This site on a Streptomyces peptidoglycan binding-like domain protein poses a problem of mixed chemistry. Its largely helical surface sets aromatic rings and small hydrophobic groups beside arginines, glutamines and backbone oxygens. A binder has to cover the oily parts without stranding the polar ones, which give up water when buried.

The target sequence is: MKRSLAVTTATIGTLIVLASPAQAARGAEMLSYGDAGPGVRCVQQALNIAGSALTVDGQWGARTEDAVVSYQSRAGLQQDGVVGPQTGQYLYTVLFFHDRNQAAGCYPYLPTTT

The starting binder is a 120-residue nanobody: QVQLVETGGGLVQAGGSLRLSCAASGNIFSYLLLGWFRQAPGKQRELVAAINTDGDTLYADSVKGRFTISRDNTKGSVYLQMNSLKPEDTAVYYCAAFDIRPGEPGIYYWGRGTQVTVSS

Folding the sequences together gives this model.
């Protein structure tokens, strides 16, 4: 995966096969209440950098939900409790400037606009 | 507390340039993550560019190569040089600061915004 920066060059394999170059690095799935895994850990880590005090356990329960909504309120985002591309971009930006290696590890799991 | 005031917006033809400035008040400027965000009608506010205290930068893909963010810690100002402007750059542009010092609650400070309109 050389340039994670949203390289978009089509090589198609529809008709024959798919040699598709792909993927914007911003294509990660949205995250919300009840989700678990590395994306949720990334959300929790970014929220802690942004002032929350969550256990980084990769489990999106009530405390993570409250922290997401609180962060969205403080950041002027839609307070829907969902980490979609907009909220994800803000959280990724926090990670990026805190620790680039951590941010790189989280990029595949956070929805972003970049 | 930090107050942010944007200037430099206006009407410009496609292909033109503008330079936005944001003056920040307060004694913690040098500790802030600074950025420019924009909001077009009917859309959510989106990141354009950000810069930390060390001068590292992050740009939205749509503006890379055309926009440059910079900061002047002595004057307490952050700037956005916008070149090769396109109609899709039309938006209200907001200066933002984020305080992530350890032990702080992660407070965002927002300016009131400045309108940028790019005519075709």
């Amino acid at each position: 995966m050389k340039r994670s920066l949203a390289v978009t060059t089509a090589t198609i394999g529809t008709l024959i096969v798919l040699a598709s170059p792909a993927q914007a690095a911003r294509g990660a799935e949205m995250l919300s209440y009840g989700d678990a895994g590395p994306g949720v850990r990334c959300v929790q880590q970014a929220l802690n950098i942004a002032g929350s005090a969550l256990t980084v356990d990769g489990q999106w329960g009530a405390r993570t939900e409250d922290a997401v909504v609180s962060y969205q309120s403080r950041a002027g985002l839609q307070q829907d409790g969902v980490v979609g591309p907009q909220t994800g971009q803000y959280l990724y930006t926090v990670l990026f400037f805190h620790d680039r290696n951590q941010a790189a590890g989280c990029y595949p799991y956070l929805p972003t606009t970049t | 507390q930090v107050q942010l005031v944007e200037t430099g917006g206006g009407l410009v033809q496609a292909g033109g340039s503008l330079r936005l400035s944001c003056a920040a008040s307060g004694n913690i400027f040098s500790y802030l993550l600074l950025g420019w965000f924009r909001q077009a009608p009917g859309k959510q506010r989106e990141l354009v560019a950000a810069i930390n205290t060390d001068g590292d930068t992050l740009y939205a893909d749509s503006v890379k190569g055309r926009f440059t963010i910079s900061r002047d810690n002595t004057k307490g100002s952050v700037y956005l040089q916008m070149n090769s402007l396109k109609p899709e750059d039309t938006a209200v542009y907001y200066c933002a600061a984020f305080d992530i010092r350890p032990g702080e609650p992660g407070i965002y400070y927002w300016g009131r915004g400045t309108q940028v309109t790019v005519s075709s």

All structures and changes in binding here are predicted, with nothing measured. Residues are numbered sequentially along each chain, without an antibody numbering scheme.

At the start, the binder's CDR1 and CDR2 loops gather around target F97, its CDR3 lies along target A50, Y71, R74 and A75, and its framework meets target Q86, Q89 and Y90. Each trial makes one change to the current lead, the best design so far.

## Trial 1: Y59F

Y59F is predicted to be neutral for binding, so the starting design remains the current lead. This CDR2 residue only grazes target T114, with or without its hydroxyl, which suggests the hydroxyl does little at the interface.

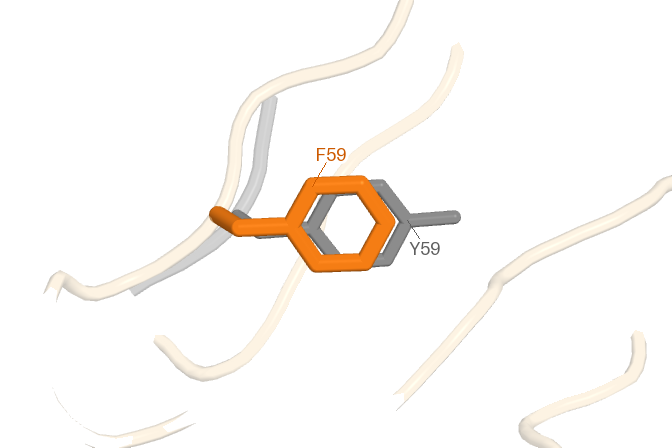
Y59F, with the old side chain gray and the new one orange; target residues, blue in these close-ups, are too distant to be drawn. Each close-up shows one of several predicted models, with close polar atoms joined by dashes; the description keeps to bonds found in a majority of the models.

## Trial 2: Y108F

After Y108F, the binder is expected to bind much as before, and tyrosine stays. This CDR3 ring loses its hydrogen bond to target Y71 but still rests against target Y71, R74 and A75. It also reaches target Y90, while binder F98 picks up target V94. Either the hydrogen bond is worth little or the added packing offsets its loss.

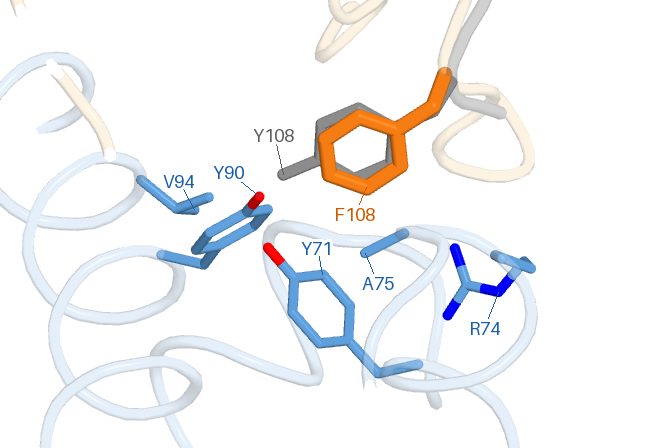
Y108F with target Y71, R74, A75, Y90 and V94.

## Trial 3: P105L

Following P105L, predicted binding is enhanced, and this variant becomes the current lead. The CDR3 proline made a backbone hydrogen bond to target R74. Leucine instead packs against target G51 and R74, and binder Y108 gains contact with target Y90. Glycine leaves room and arginine has a long hydrocarbon stem, so together they plausibly make a good seat for leucine.

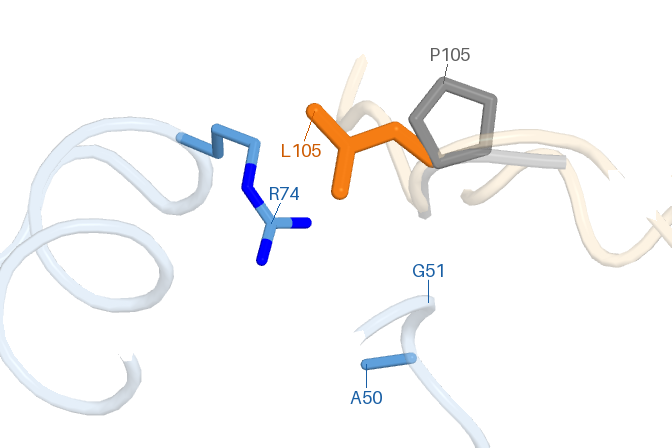
P105L with target A50, G51 and R74.

## Trial 4: L34M

In the computational screen, L34M is predicted to weaken binding and is dropped. Neither side chain at this CDR1 position keeps a steady contact with the target. Elsewhere, binder F98 leaves target A50 and binder L105 meets it. The effect may be indirect, through the packing that supports the loops.

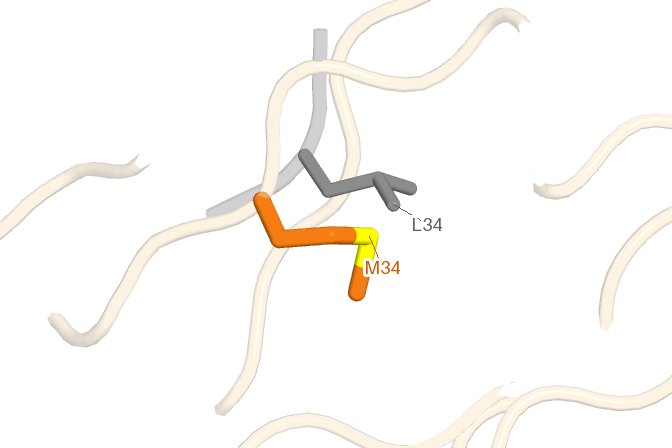
L34M, with no target residue near enough to draw.

## Trial 5: E104R

The E104R form is predicted to perform worse than the current lead, so glutamate stays. Both side chains merely brush target G51, but binder F98 loses its contact with target A50, and binder G106 its backbone hydrogen bond to target R74. Reversing a charge in CDR3, which runs past that arginine, may unsettle the loop.

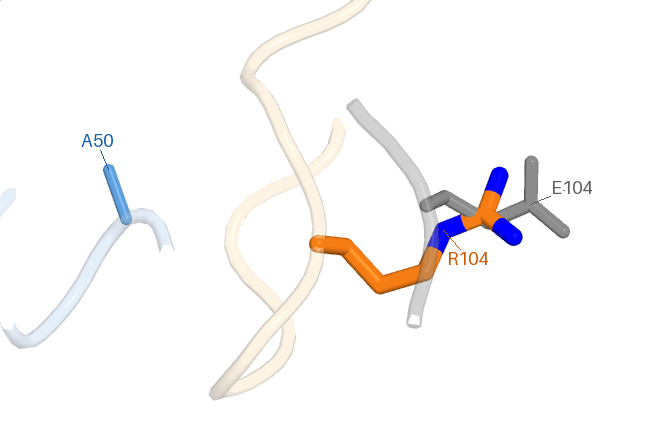
E104R with target A50, the old binder overlaid on the new pose.

## Trial 6: G106S

The G106S variant is expected to bind more strongly and takes over as the current lead, retaining P105L. Glycine already used its backbone to hydrogen-bond with target R74 and the backbone of target A50. Serine keeps these bonds, adds side-chain bonds to the same partners, and nestles against target A50.

Binder I100 also gains target I49, while binder F98 loses target A50. A small hydroxyl seems well suited here, reaching polar partners without displacing the backbone.

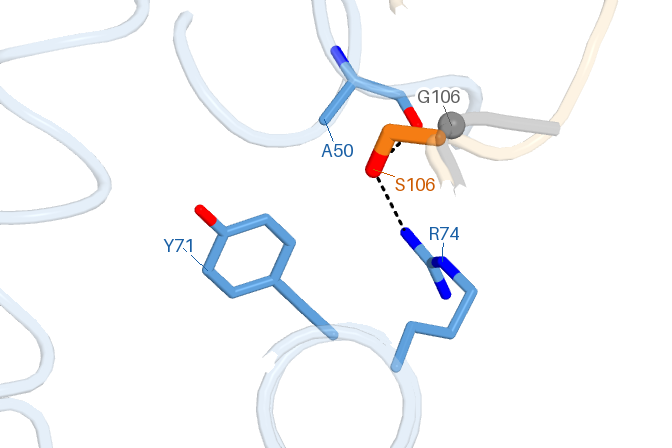
G106S with target A50, Y71 and R74.

## Trial 7: L105F

L105F is predicted to be detrimental relative to the current lead, and leucine is kept. The ring still touches target R74 but gives up target G51. Binder S106 loses its packing on target A50 and its side-chain bond to target R74, and binder I100 leaves target I49. A new backbone hydrogen bond from binder R45 to target Q86 evidently does not compensate. The ring may be too bulky to let its neighbors settle.

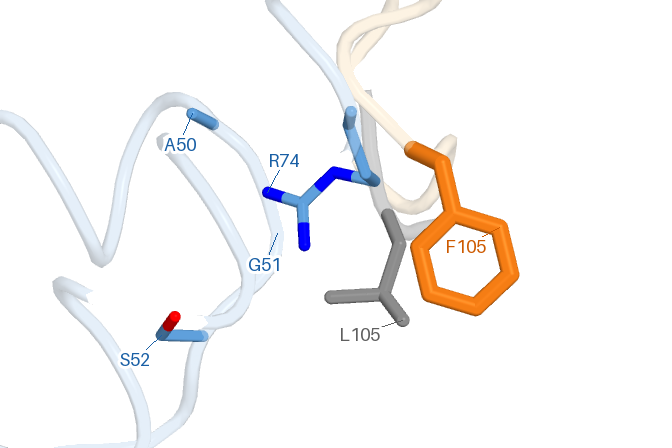
L105F with target A50, G51, S52 and R74.

## Trial 8: L58T

After L58T, the binder is expected to bind far more loosely, and the change is discarded. In CDR2, leucine spans target T93, F96 and F97, whereas threonine holds no lasting contact. The pose shifts, separating binder Q44 from target Q86 and binder I100 from target I49. A shorter, more polar side chain probably cannot cover this aromatic patch, which seems to anchor the binder.

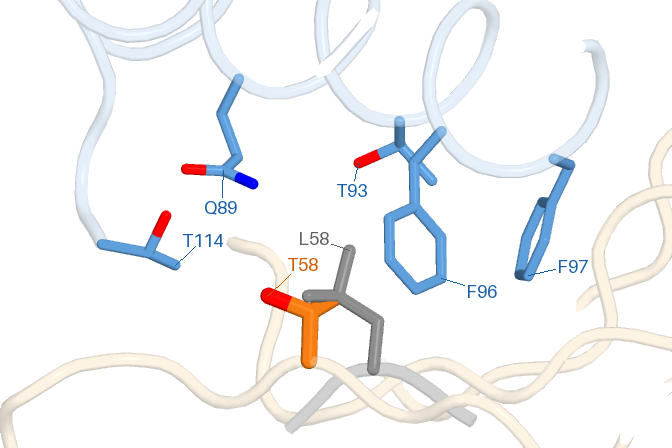
L58T with target Q89, T93, F96, F97 and T114.

## Trial 9: N52Y

Following N52Y, predicted binding is greatly reduced, so asparagine remains. The original CDR2 side chain lies against target F97. With tyrosine, no reliable pose emerges, so there are no new contacts to read. Crowding is a reasonable guess, since several binder residues already surround that target ring.

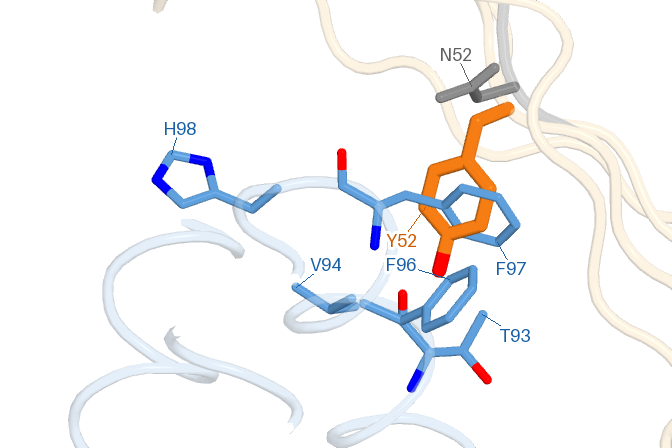
N52Y overlaid on the earlier design's pose, with target T93, V94, F96, F97 and H98.

## Trial 10: T57V

T57V is predicted to leave binding about the same and is not adopted. Swapping a hydroxyl for a methyl preserves this CDR2 residue's shape, and both versions only skim target F96, F97 and R100. Extra hydrophobicity presumably earns little where so little is buried.

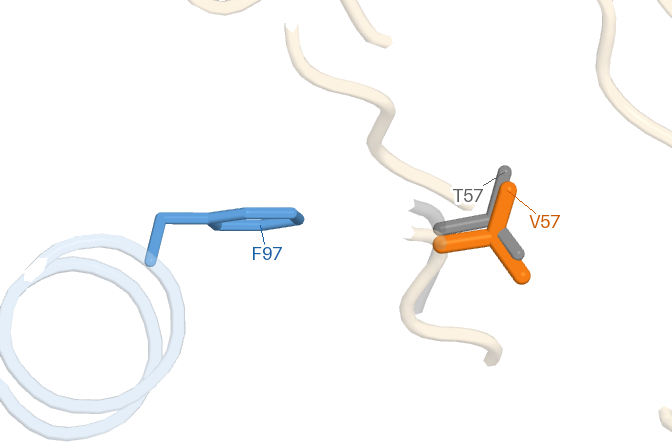
T57V with target F97.

## Trial 11: L58M

The L58M form is modelled as on a par with the current lead, which keeps its leucine. Methionine preserves the packing against target T93, F96 and F97 and extends to target Y92. Set beside the threonine result, this suggests the position needs a hydrophobic side chain with enough reach, though its exact shape can vary.

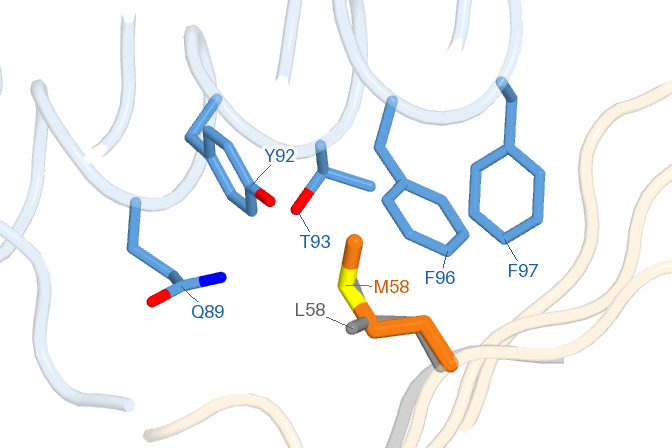
L58M with target Q89, Y92, T93, F96 and F97.

## Trial 12: S106N

The S106N variant is expected to bind more weakly and is set aside. Asparagine still touches target A50, but serine's hydrogen bonds to target A50 and R74 disappear, including those made by the backbone. Binder I100 leaves target I49, and binder P102 meets target H98. Polarity alone seems insufficient, as the larger amide probably pushes the loop out of position.

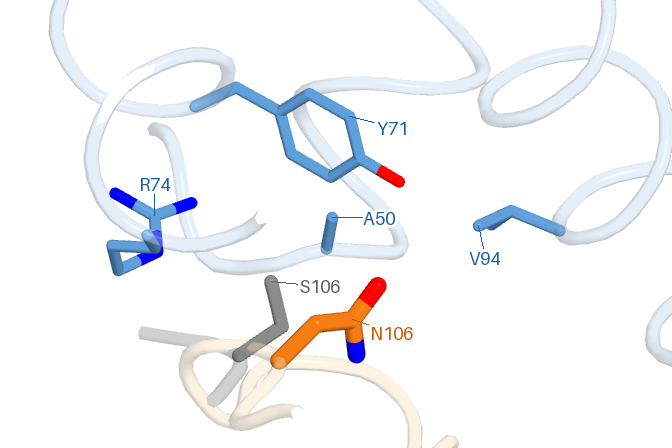
S106N with target A50, Y71, R74 and V94.

## Trial 13: L33M

L33M is predicted to be detrimental to binding, so the current lead stands. In CDR1, leucine packs against target F97, and methionine keeps that contact while adding target T93. The contacts do not explain the decline, although holding a more flexible side chain still may carry a cost.

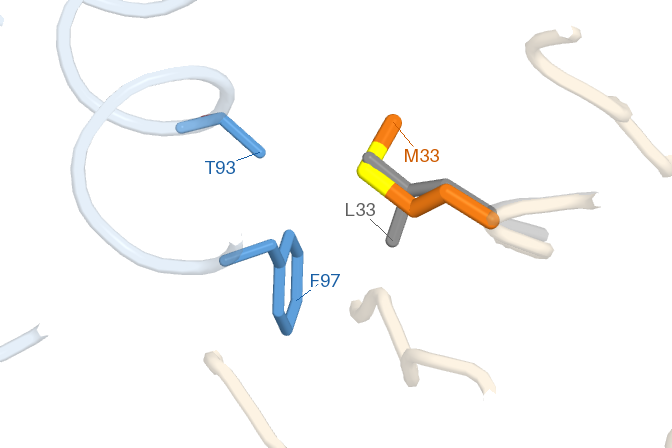
L33M with target T93 and F97.

## Trial 14: Y108P

After Y108P, the binder is expected to bind much more loosely, and tyrosine is retained. In the current lead, the ring lies against target Y71, A75 and Y90, and proline keeps only Y90. Binder S106 and I107 find new contacts with target Y71 and R74, respectively, but binder I100 loses target I49.

The disturbance reaches CDR2, where binder L58 leaves target T93 and binder D56 moves from target F97 to R100. Proline both removes the ring and constrains the backbone, and either could be responsible.

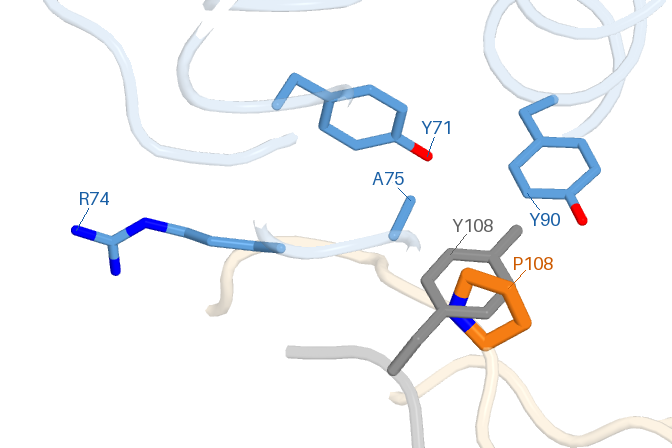
Y108P with target Y71, R74, A75 and Y90.

## Trial 15: L33T

Following L33T, predicted binding is reduced, and the change is dropped. Threonine still touches target F97, but binder I100 moves there from target I49. Binder S106 loses its packing on target A50 and its side-chain bond to target R74. A smaller residue may leave a gap that draws CDR3 from its place.

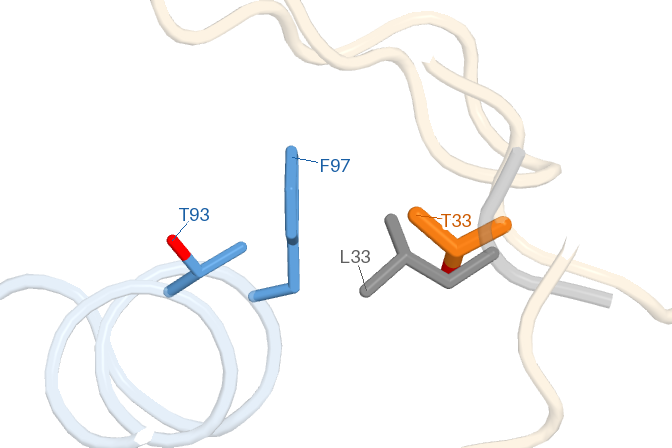
L33T with target T93 and F97.

## Trial 16: Y108N

Y108N is predicted to weaken binding sharply and goes no further. Tyrosine's packing against target Y71, A75 and Y90 gives way to glancing contact with target R74 and A75. Binder L105 slips off target R74, binder S106 loses its side-chain bond to it, and binder I100 leaves target I49. Since phenylalanine was tolerated in the starting design, while proline and asparagine fare badly, the aromatic ring looks like the essential feature.

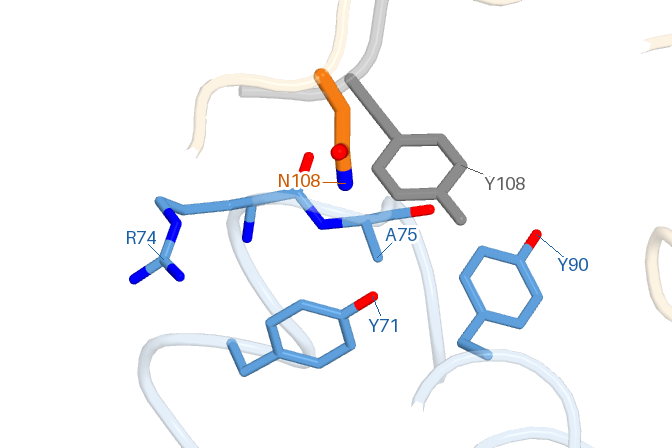
Y108N with target Y71, R74, A75 and Y90.

## Trial 17: D56N

The D56N form is predicted to perform about as well as the current lead, and aspartate stays. This CDR2 residue goes from packing against target F97 to lightly touching target F97 and R100. Neither its charge nor that packing appears to matter much in this design.

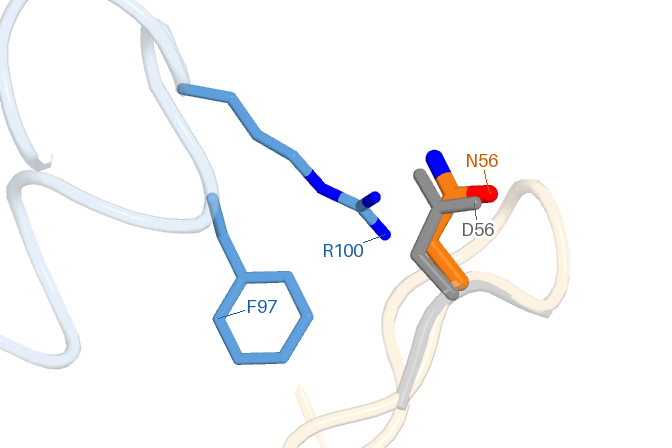
D56N with target F97 and R100.

## Trial 18: L33F

The L33F variant is expected to bind far more strongly and becomes the current lead, carrying P105L and G106S with it. Phenylalanine keeps leucine's contact with target F97 and adds target T93. Next door, binder L32 now packs against target V94, F97 and H98, while binder Q44 loses target Q86 and binder D56 loses target F97.

Methionine also reached target T93 yet fared worse, so that contact alone cannot explain the gain. More plausibly, a broad, rigid ring fits beside target F97 and helps seat the neighboring stretch of CDR1 on the helix.

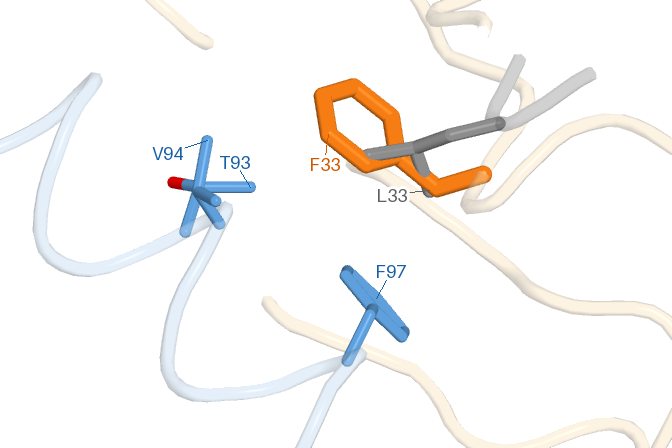
L33F with target T93, V94 and F97.

## Trial 19: L58R

L58R is predicted to be severely detrimental, and leucine stays. In the current lead, it contacts target Y92, T93, F96, F97 and T114, while the arginine variant yields no trustworthy pose. Arginine is long enough, but burying its charge on this largely hydrophobic patch would probably be costly.

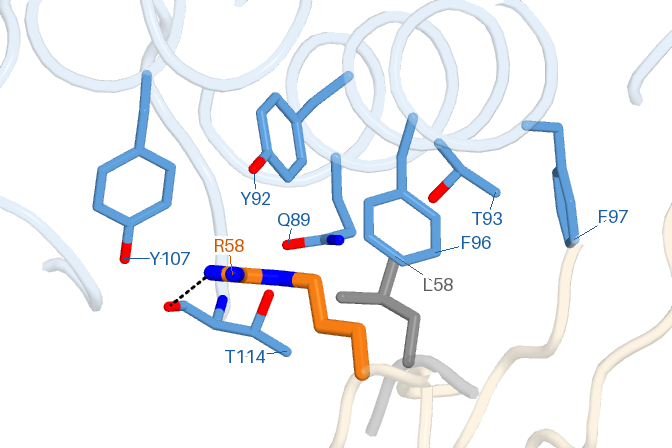
L58R with target Q89, Y92, T93, F96, F97, Y107 and T114.

## What this target wants

The best design overall is L33F+P105L+G106S, with a confidently modelled interface and far stronger predicted binding than the start.

Its sequence is: QVQLVETGGGLVQAGGSLRLSCAASGNIFSYLFLGWFRQAPGKQRELVAAINTDGDTLYADSVKGRFTISRDNTKGSVYLQMNSLKPEDTAVYYCAAFDIRPGELSIYYWGRGTQVTVSS

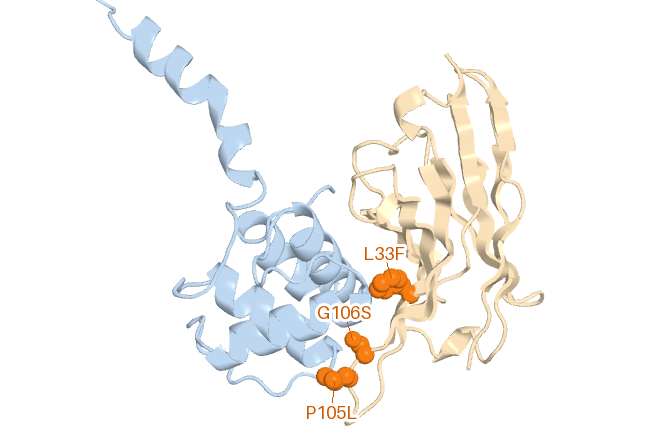
The final complex, with the target pale blue, the binder pale orange and the changed side chains as orange spheres.

The predictions favor close hydrophobic coverage of the target helix around T93, F96 and F97. Binder position 33 does best with phenylalanine, supported by binder L32, and position 58 wants leucine or methionine. Binder A50 and N52 complete the packing around target F97.

In CDR3, the models favor an aromatic ring at 108 against target Y71, A75 and Y90, leucine at 105 against target G51 and R74, and serine at 106 to hydrogen-bond with target R74 and the backbone of target A50. Binder framework residues F37, Q44, R45, L47 and D61 also meet the target, but their preferences are untested.

The predictions argue against extra bulk at binder positions 52, 105 and 106, a short polar or charged residue at 58, methionine or threonine at 33, and losing the ring at 108. They also disfavor L34M and E104R, despite little direct contact, while conservative changes at 56, 57 and 59 make little difference. Overall, the models favor side chains that fit their own patch and let their neighbors stay seated.